The starting design was a nanobody directed at a Roadblock/LAMTOR2 domain-containing protein from Verrucomicrobiota. All structures and binding outcomes here were predicted by computation, and none was measured experimentally.

Target sequence: MFENIELSELEERGFIGAIACSSNGTVIESTSDDLEVFGSVLSYISQVADMIGEPFGMDSIEEVHLESANTKAVCIPQEEECLGMLCHSRANVDEILGELLT

Starting nanobody: QVQLQESGGGVVGPGGSLRLACAFSGRSLSTFAMAWFRQTPGEERDFVAAIKWNGGSTSYGDFVEGRFTITRDNAKNTVNLQMNFLKPEDTADYYCAAKSVLNFDPDDLYWGQGTQVTVSS

Folding the sequences together gives this model.
Amino acid sequence: MFENIELSELEERGFIGAIACSSNGTVIESTSDDLEVFGSVLSYISQVADMIGEPFGMDSIEEVHLESANTKAVCIPQEEECLGMLCHSRANVDEILGELLT
Amino acid sequence: QVQLQESGGGVVGPGGSLRLACAFSGRSLSTFAMAWFRQTPGEERDFVAAIKWNGGSTSYGDFVEGRFTITRDNAKNTVNLQMNFLKPEDTADYYCAAKSVLNFDPDDLYWGQGTQVTVSS
């Protein structure tokens, strides 16, 4: 059975939103309407991560994490799309990603 | 546009085996949880099996009793259901279903067209 968690429960744990975009920045799917700017840069984040990692033998970058005092951002590259997630700094990103899939 | 297409159904004798496949297209399979359901005419769809987006865990309906195995192959964009020791009561239309990890409505699923499995003596 697909188990599903309520969005409000994730938000209490610091989840802000998530978005999937094509490689050209077109929004495919989003949890809210205010993520378009974040979504539009996901493929660029992935490309920069690849450029940084290549000299060190980092093939197939799996996740890019950006952390600030108040916010965490995650970019998860896929072949044809990129997944992005925003959370408050108090959030445990790995736990929230796991909850999205149960 | 997400599309799901089941295949591998057919007619088999009791105790036989079938392997169902679900071809997933339009999006990356890696951002979806996948499941199989089954339905007989006049009844609600029964949960058969599910697999998380990252392949980390699987779950099965009680009637499966260890006879079925769900697997996913993200490289081929497919999900499979290996069905062993089939019984006449397993006769049904089998449906592949997908749920985006970004969708919080438990009833908002993508569905395939179904593939018929018939177990006859």

Residues are numbered sequentially along each chain, without an antibody numbering scheme. In the starting model, the binder's CDR1 lay along the target's Ile28, Glu29, Gln78 and Glu81, while CDR2 met the target's C-terminal Leu101 and Thr102. From CDR3, Leu102 rested on the target strand spanning Ala18 to Ala20, and Phe104 reached a group of target leucines. Several binder side chains surrounded Phe2 at the target's N-terminus.

Each variant carried one substitution and was compared with the parent sequence, the best design up to that point. Only a variant that ranked higher replaced the parent.

## Variant 1: Ala33 to Pro

Changing Ala33 to Pro in CDR1 ranked lower than the parent sequence. Both residues lay against target Phe2, although binder Arg27 lost its close fit with target Glu81. The contacts explained little, and proline's restricted backbone may have suited this position poorly.

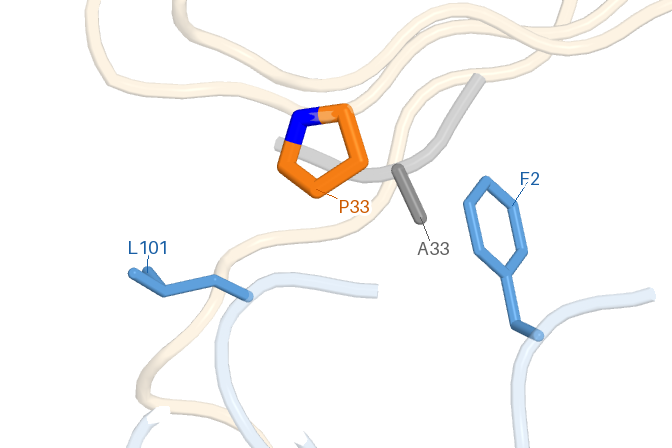
Ala33 to Pro near target Phe2 and Leu101, with the old side chain gray, the new one orange and target residues blue. Throughout, dashed lines are the polar contacts of just the one model drawn; the discussion ignores those that don't recur across predictions.

## Variant 2: Ser30 to Ala

Ser30 to Ala, also in CDR1, left the ranking about the same. Removing the hydroxyl cost a hydrogen bond to target Gln78, which alanine only grazed. Elsewhere, binder Lys52 gained a salt bridge to target Glu3. The serine's bond appeared dispensable or easily offset.

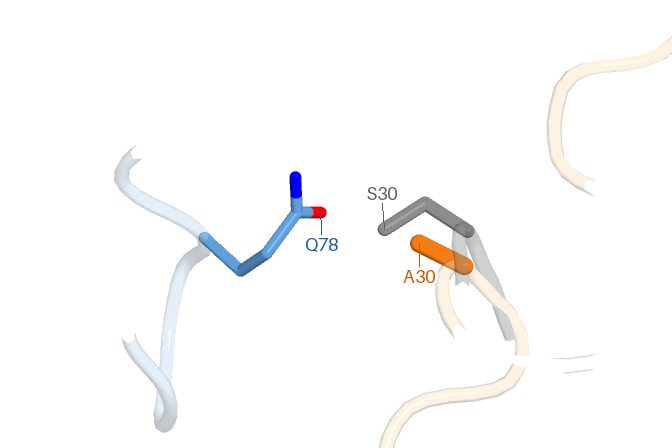
Ser30 to Ala beside target Gln78.

## Variant 3: Arg27 to Tyr

With Arg27 changed to Tyr in CDR1, the design ranked far worse. Arginine had lain against target Ile28 and formed salt bridges with Glu29 and Glu81. Tyrosine offered no positive charge for those acids, and the variant could not be placed reliably on the target.

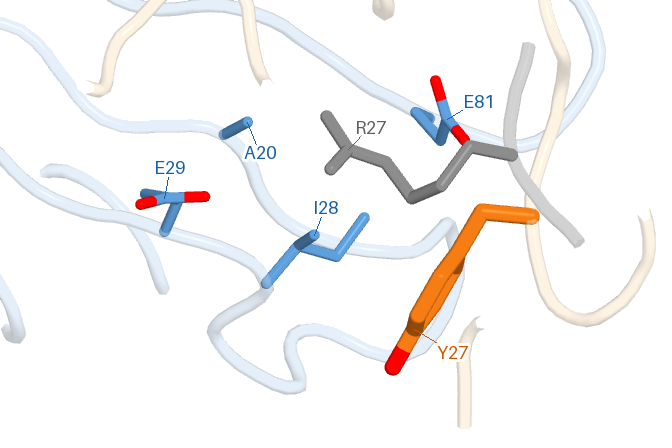
Arg27 to Tyr with target Ile28, Glu29 and Glu81.

## Variant 4: Ser30 to Tyr

Replacing Ser30 with Tyr made little difference to the ranking. The ring gave up the hydrogen bond to target Gln78 but spread across target Ile76, Gln78 and Leu101. This CDR1 position tolerated both a small and a large replacement without rewarding either.

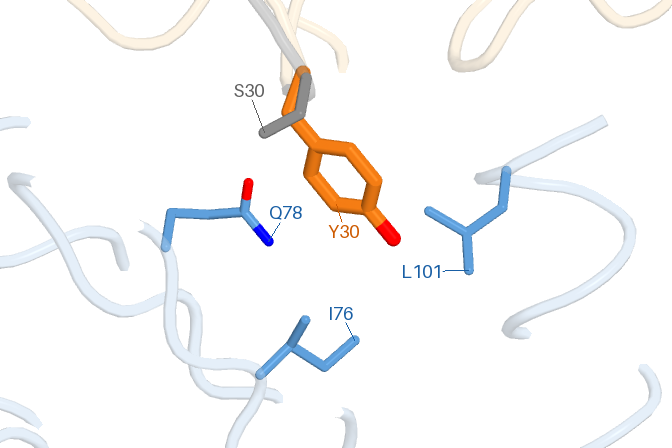
Ser30 to Tyr near target Ile76, Gln78 and Leu101.

## Variant 5: Arg27 to Leu

Arg27 to Leu ranked far below the parent sequence, and its binding position was uncertain. Leucine could in principle mimic arginine's nonpolar stem against target Ile28, but it could not pair with Glu29 or Glu81. Hydrophobic bulk alone seemed insufficient.

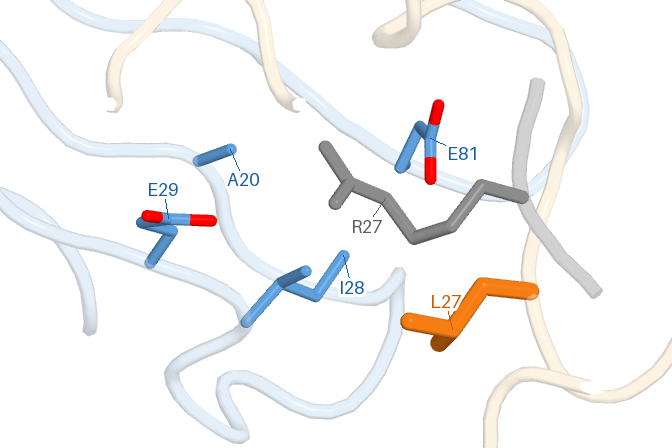
Arg27 to Leu with target Ile28, Glu29 and Glu81.

## Variant 6: Phe104 to Leu

In CDR3, the Phe104 to Leu substitution ranked worse. Phenylalanine had touched target Leu7, Leu10, Phe15 and Leu100, with a backbone hydrogen bond to Asn4. Leucine retained only Leu7 and Leu10, suggesting that the smaller side chain underfilled this hydrophobic patch.

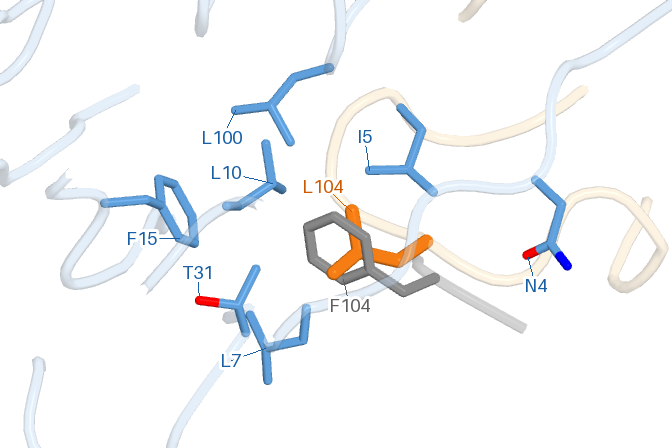
Phe104 to Leu among target Asn4, Leu7, Leu10, Phe15 and Leu100.

## Variant 7: Asn54 to Trp

The ranking hardly moved when Asn54 in CDR2 became Trp. Asparagine had only brushed target Leu101, whereas tryptophan reached Glu63, Ile76, Leu97 and Gly98. Neighbouring binder Trp53 also gained a hydrogen bond to the backbone of target Leu97. Why this broader contact brought no benefit was unclear.

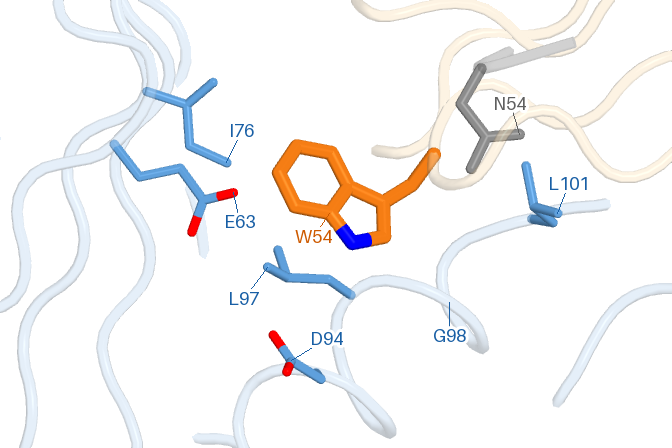
Asn54 to Trp near target Glu63, Ile76, Leu97, Gly98 and Leu101.

## Variant 8: Ala98 to Leu

Ala98 to Leu, at the base of CDR3, ranked lower. Alanine had been in marginal contact with target Phe2, and leucine made no consistent contact with the target. Binder Leu102 also lost touch with target Thr31, so the added bulk may have disturbed the loop.

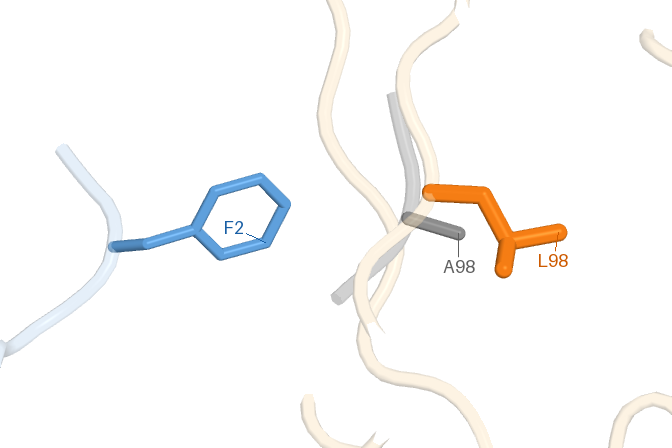
Ala98 to Leu near target Phe2.

## Variant 9: Arg27 to Glu

Reversing a CDR1 charge with Arg27 to Glu ranked far worse. No dependable arrangement of the complex emerged. In the parent's geometry, glutamate would have faced target Glu29 and Glu81, probably turning attraction into repulsion.

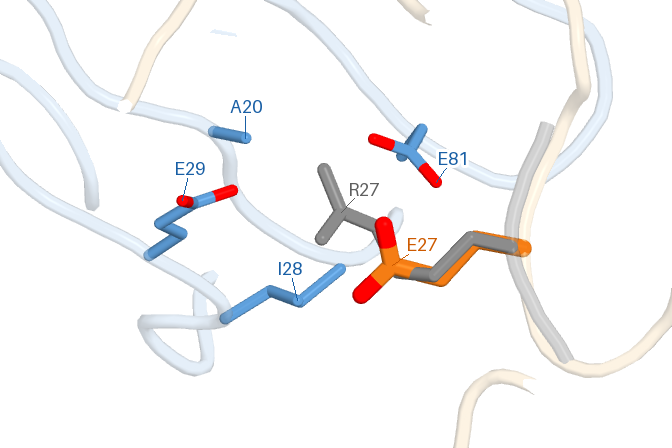
Arg27 to Glu, overlaid on the parent's pose, with target Ile28, Glu29 and Glu81.

## Variant 10: Arg27 to Asn

The Arg27 to Asn variant ranked much lower, and its placement was unreliable. Asparagine can donate hydrogen bonds but is short and neutral. Together with tyrosine, leucine and glutamate, it suggested that the target's Glu29 and Glu81 called for a long, positively charged partner.

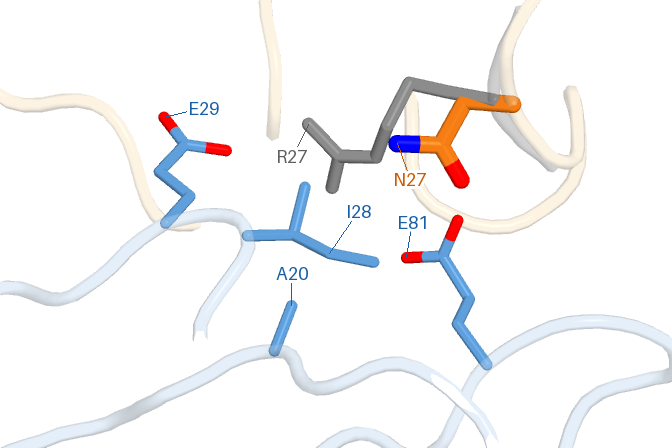
Arg27 to Asn, overlaid on the parent's pose, with target Ile28, Glu29 and Glu81.

## Variant 11: Trp53 to Ala

Changing Trp53 to Ala in CDR2 ranked higher. Tryptophan had rested on target Leu101, which alanine scarcely reached, but binder Asn54 now formed a main-chain hydrogen bond with that leucine. Binder Ala97 also gained contact with target Phe2, and binder Phe104 with target Ile5. Removing the bulky ring probably let the nanobody settle closer. This variant became the parent sequence.

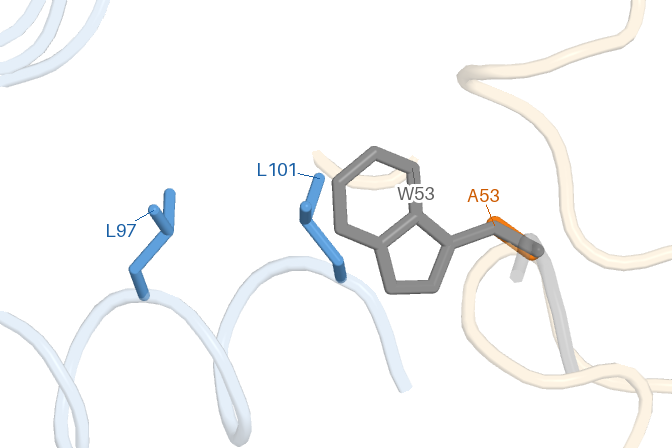
Trp53 to Ala beside target Leu97 and Leu101.

## Variant 12: Phe104 to Ile

Phe104 to Ile ranked far worse than the new parent sequence. The CDR3 phenylalanine had nestled among target Ile5, Leu7, Leu10 and Leu100, and with isoleucine the complex could not be modelled with confidence. As with leucine, a branched aliphatic side chain seemed a poor substitute for the ring.

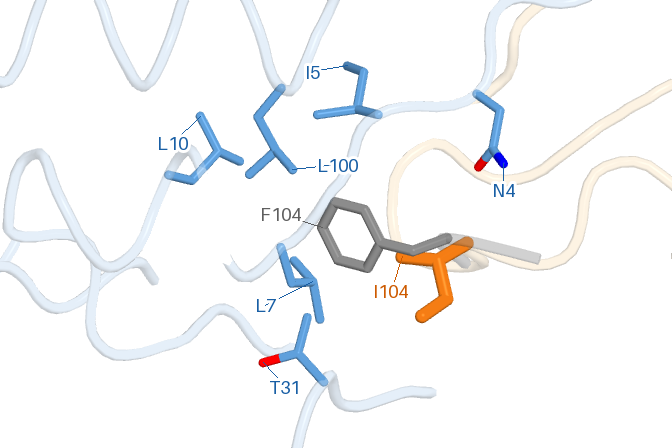
Phe104 to Ile among target Ile5, Leu7, Leu10 and Leu100.

## Variant 13: Ser59 to Lys

Ser59 to Lys in CDR2 ranked roughly level with the parent sequence. Serine had skimmed target Met1, and lysine found no lasting partner, consistent with a peripheral position. New contacts from binder Ala53 to target Leu101 and binder Val101 to target Leu100 brought no clear gain.

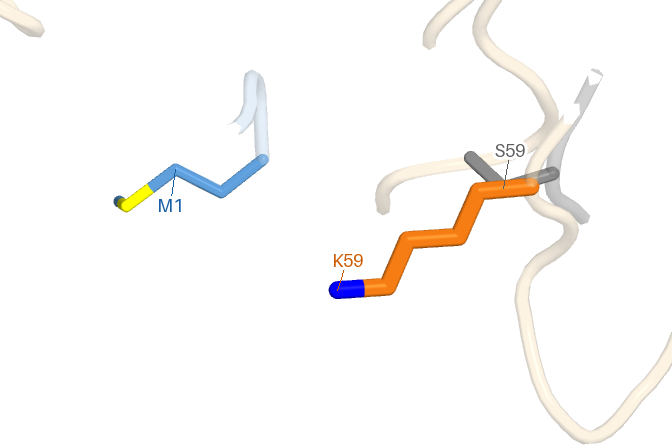
Ser59 to Lys near target Met1.

## Variant 14: Lys99 to His

With His in place of Lys99 in CDR3, the design ranked far lower. Lysine had lain against target Phe2 without forming a salt bridge, and the histidine variant had no well-defined binding position. A rigid ring may have been unable to follow lysine's long, flexible chain.

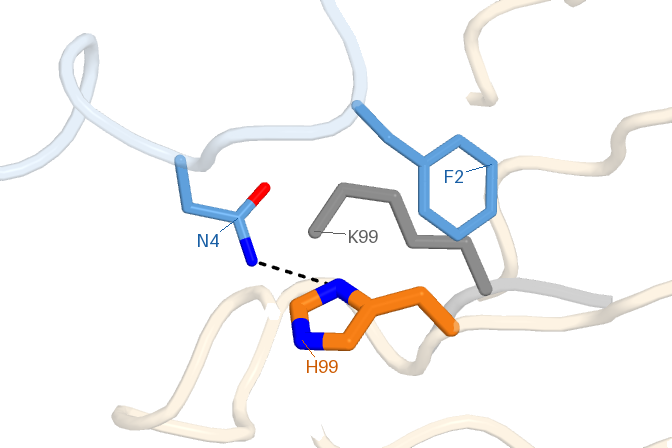
Lys99 to His near target Phe2 and Asn4.

## Variant 15: Phe104 to Pro

The substitution of Phe104 to Pro ranked much worse. Of the ring's target partners, only Leu7 remained. Binder Ser28 also lost its backbone hydrogen bond to target Glu81, and binder Val101 came away from target Leu101. Every replacement tried here was smaller and nonaromatic, pointing to a need for the ring's size and shape.

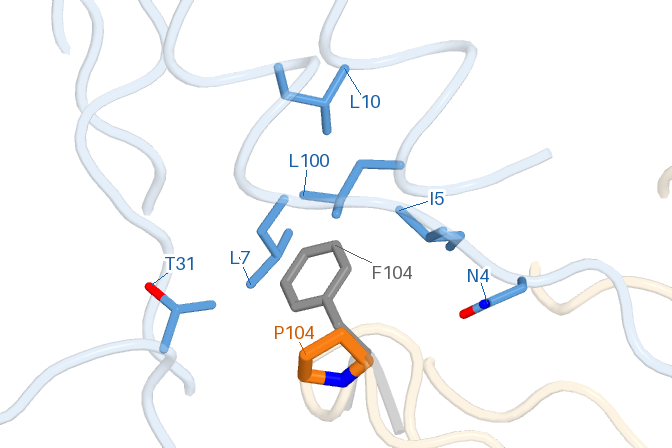
Phe104 to Pro among target Ile5, Leu7, Leu10 and Leu100.

## Variant 16: Ala97 to Val

Ala97 to Val, at the start of CDR3, left the ranking essentially unchanged. Both side chains touched target Phe2, and binder Ala53 gained contact with target Leu101. There appeared to be room for valine, but no advantage to it.

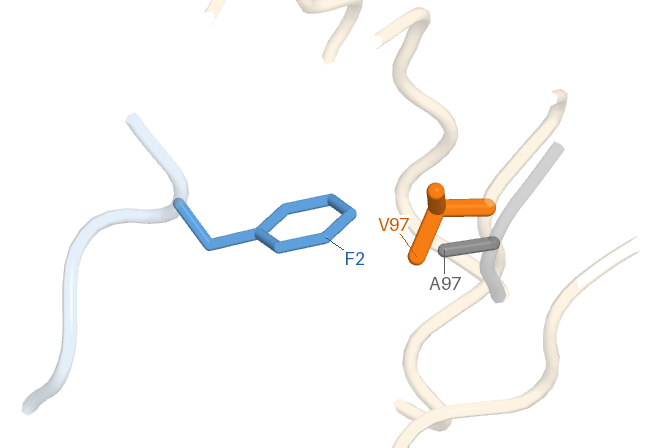
Ala97 to Val beside target Phe2.

## Variant 17: Lys52 to Thr

When Lys52 in CDR2 was changed to Thr, the design ranked better. In the current parent, lysine had touched target Thr102 and formed a salt bridge with Glu3. Threonine kept only the Thr102 contact, while binder Ala53 settled against target Leu101. A compact side chain may have fitted the target's C-terminus well enough to outweigh the lost charge pair. The substitution was carried forward alongside Ala53.

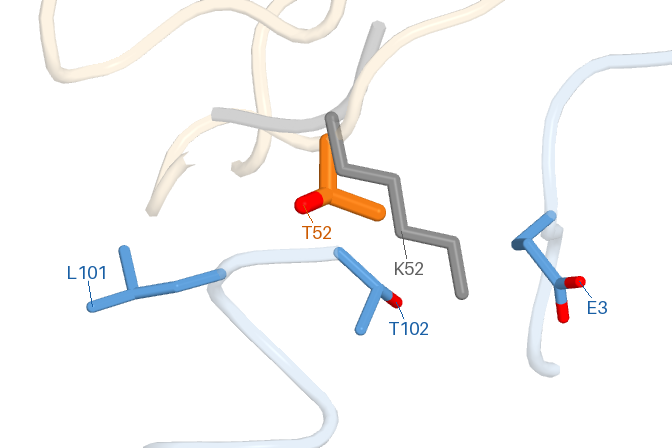
Lys52 to Thr with target Glu3, Leu101 and Thr102.

## Variant 18: Thr31 to Phe

Binder Thr31 to Phe, in CDR1, ranked above the parent sequence. Threonine had only lightly met target Gln78, Glu81 and Leu83. Phenylalanine lay firmly against these and added Ile76 and Cys82, apparently covering a partly nonpolar strand surface that threonine had left open. Binder Arg27 and Ser30 also gained close contact with target Glu81 and Gln78, respectively. Phe31 joined the parent sequence.

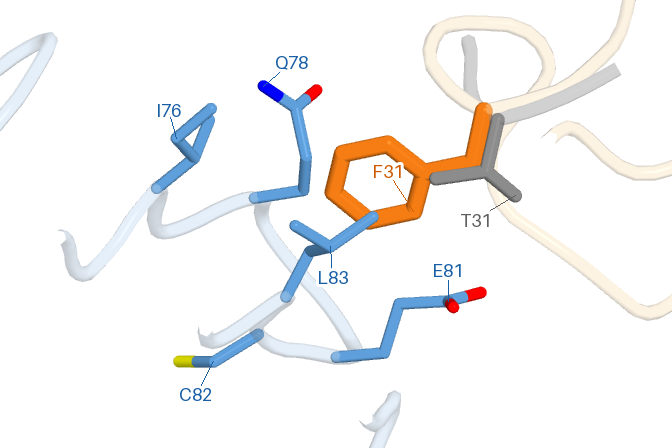
Binder Thr31 to Phe against target Ile76, Gln78, Glu81, Cys82 and Leu83.

## Variant 19: Lys99 to Ser

Lys99 to Ser in CDR3 ranked far worse. Serine kept the contact with target Phe2 and added Met1, and binder Phe37 also reached Phe2, so the contacts did not explain the drop. Both serine and histidine lacked lysine's length and reliable positive charge, either of which might have mattered.

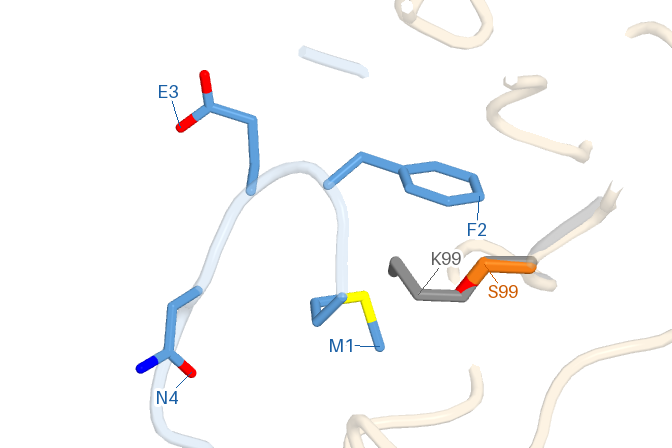
Lys99 to Ser near target Met1, Phe2, Glu3 and Asn4.

## The final design

The best design overall was variant 18, combining Trp53 to Ala, Lys52 to Thr and Thr31 to Phe. It ranked far higher than the starting nanobody, and its interface was predicted with confidence. Binder Ala53 and Asn54 both formed main-chain hydrogen bonds with target Leu101, and binder Ser57 hydrogen bonded to target Glu3.

Final nanobody: QVQLQESGGGVVGPGGSLRLACAFSGRSLSFFAMAWFRQTPGEERDFVAAITANGGSTSYGDFVEGRFTITRDNAKNTVNLQMNFLKPEDTADYYCAAKSVLNFDPDDLYWGQGTQVTVSS

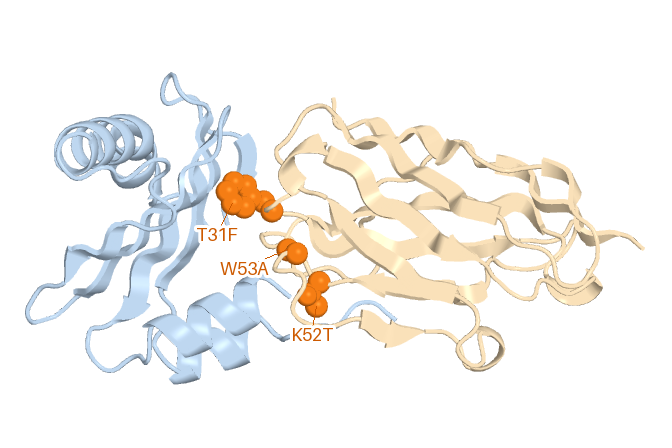
The final complex, with the target pale blue, the binder pale orange and the side chains that differ from the start shown as orange spheres.

## What the predictions favored

The predictions favored arginine at binder position 27, facing target Glu29 and Glu81, and lysine at 99, beside target Phe2. They favored phenylalanine at 104, against the target's Ile5, Leu7 and Leu10, and at 31, over the target strands bearing Ile76 and Leu83. Binder Leu102 also sat centrally against target Ala18 to Ala20, although it was never varied.

Near the target's C-terminus, compact residues at binder positions 52 and 53 were preferred, probably because they let the backbones meet. Binder positions 30, 54, 59 and 97 tolerated the substitutions tried, but extra bulk there brought no predicted gain.

The changes to avoid were neutral or acidic residues at binder position 27, shorter replacements for Lys99, smaller nonaromatic residues at 104, proline at 33 and leucine at 98.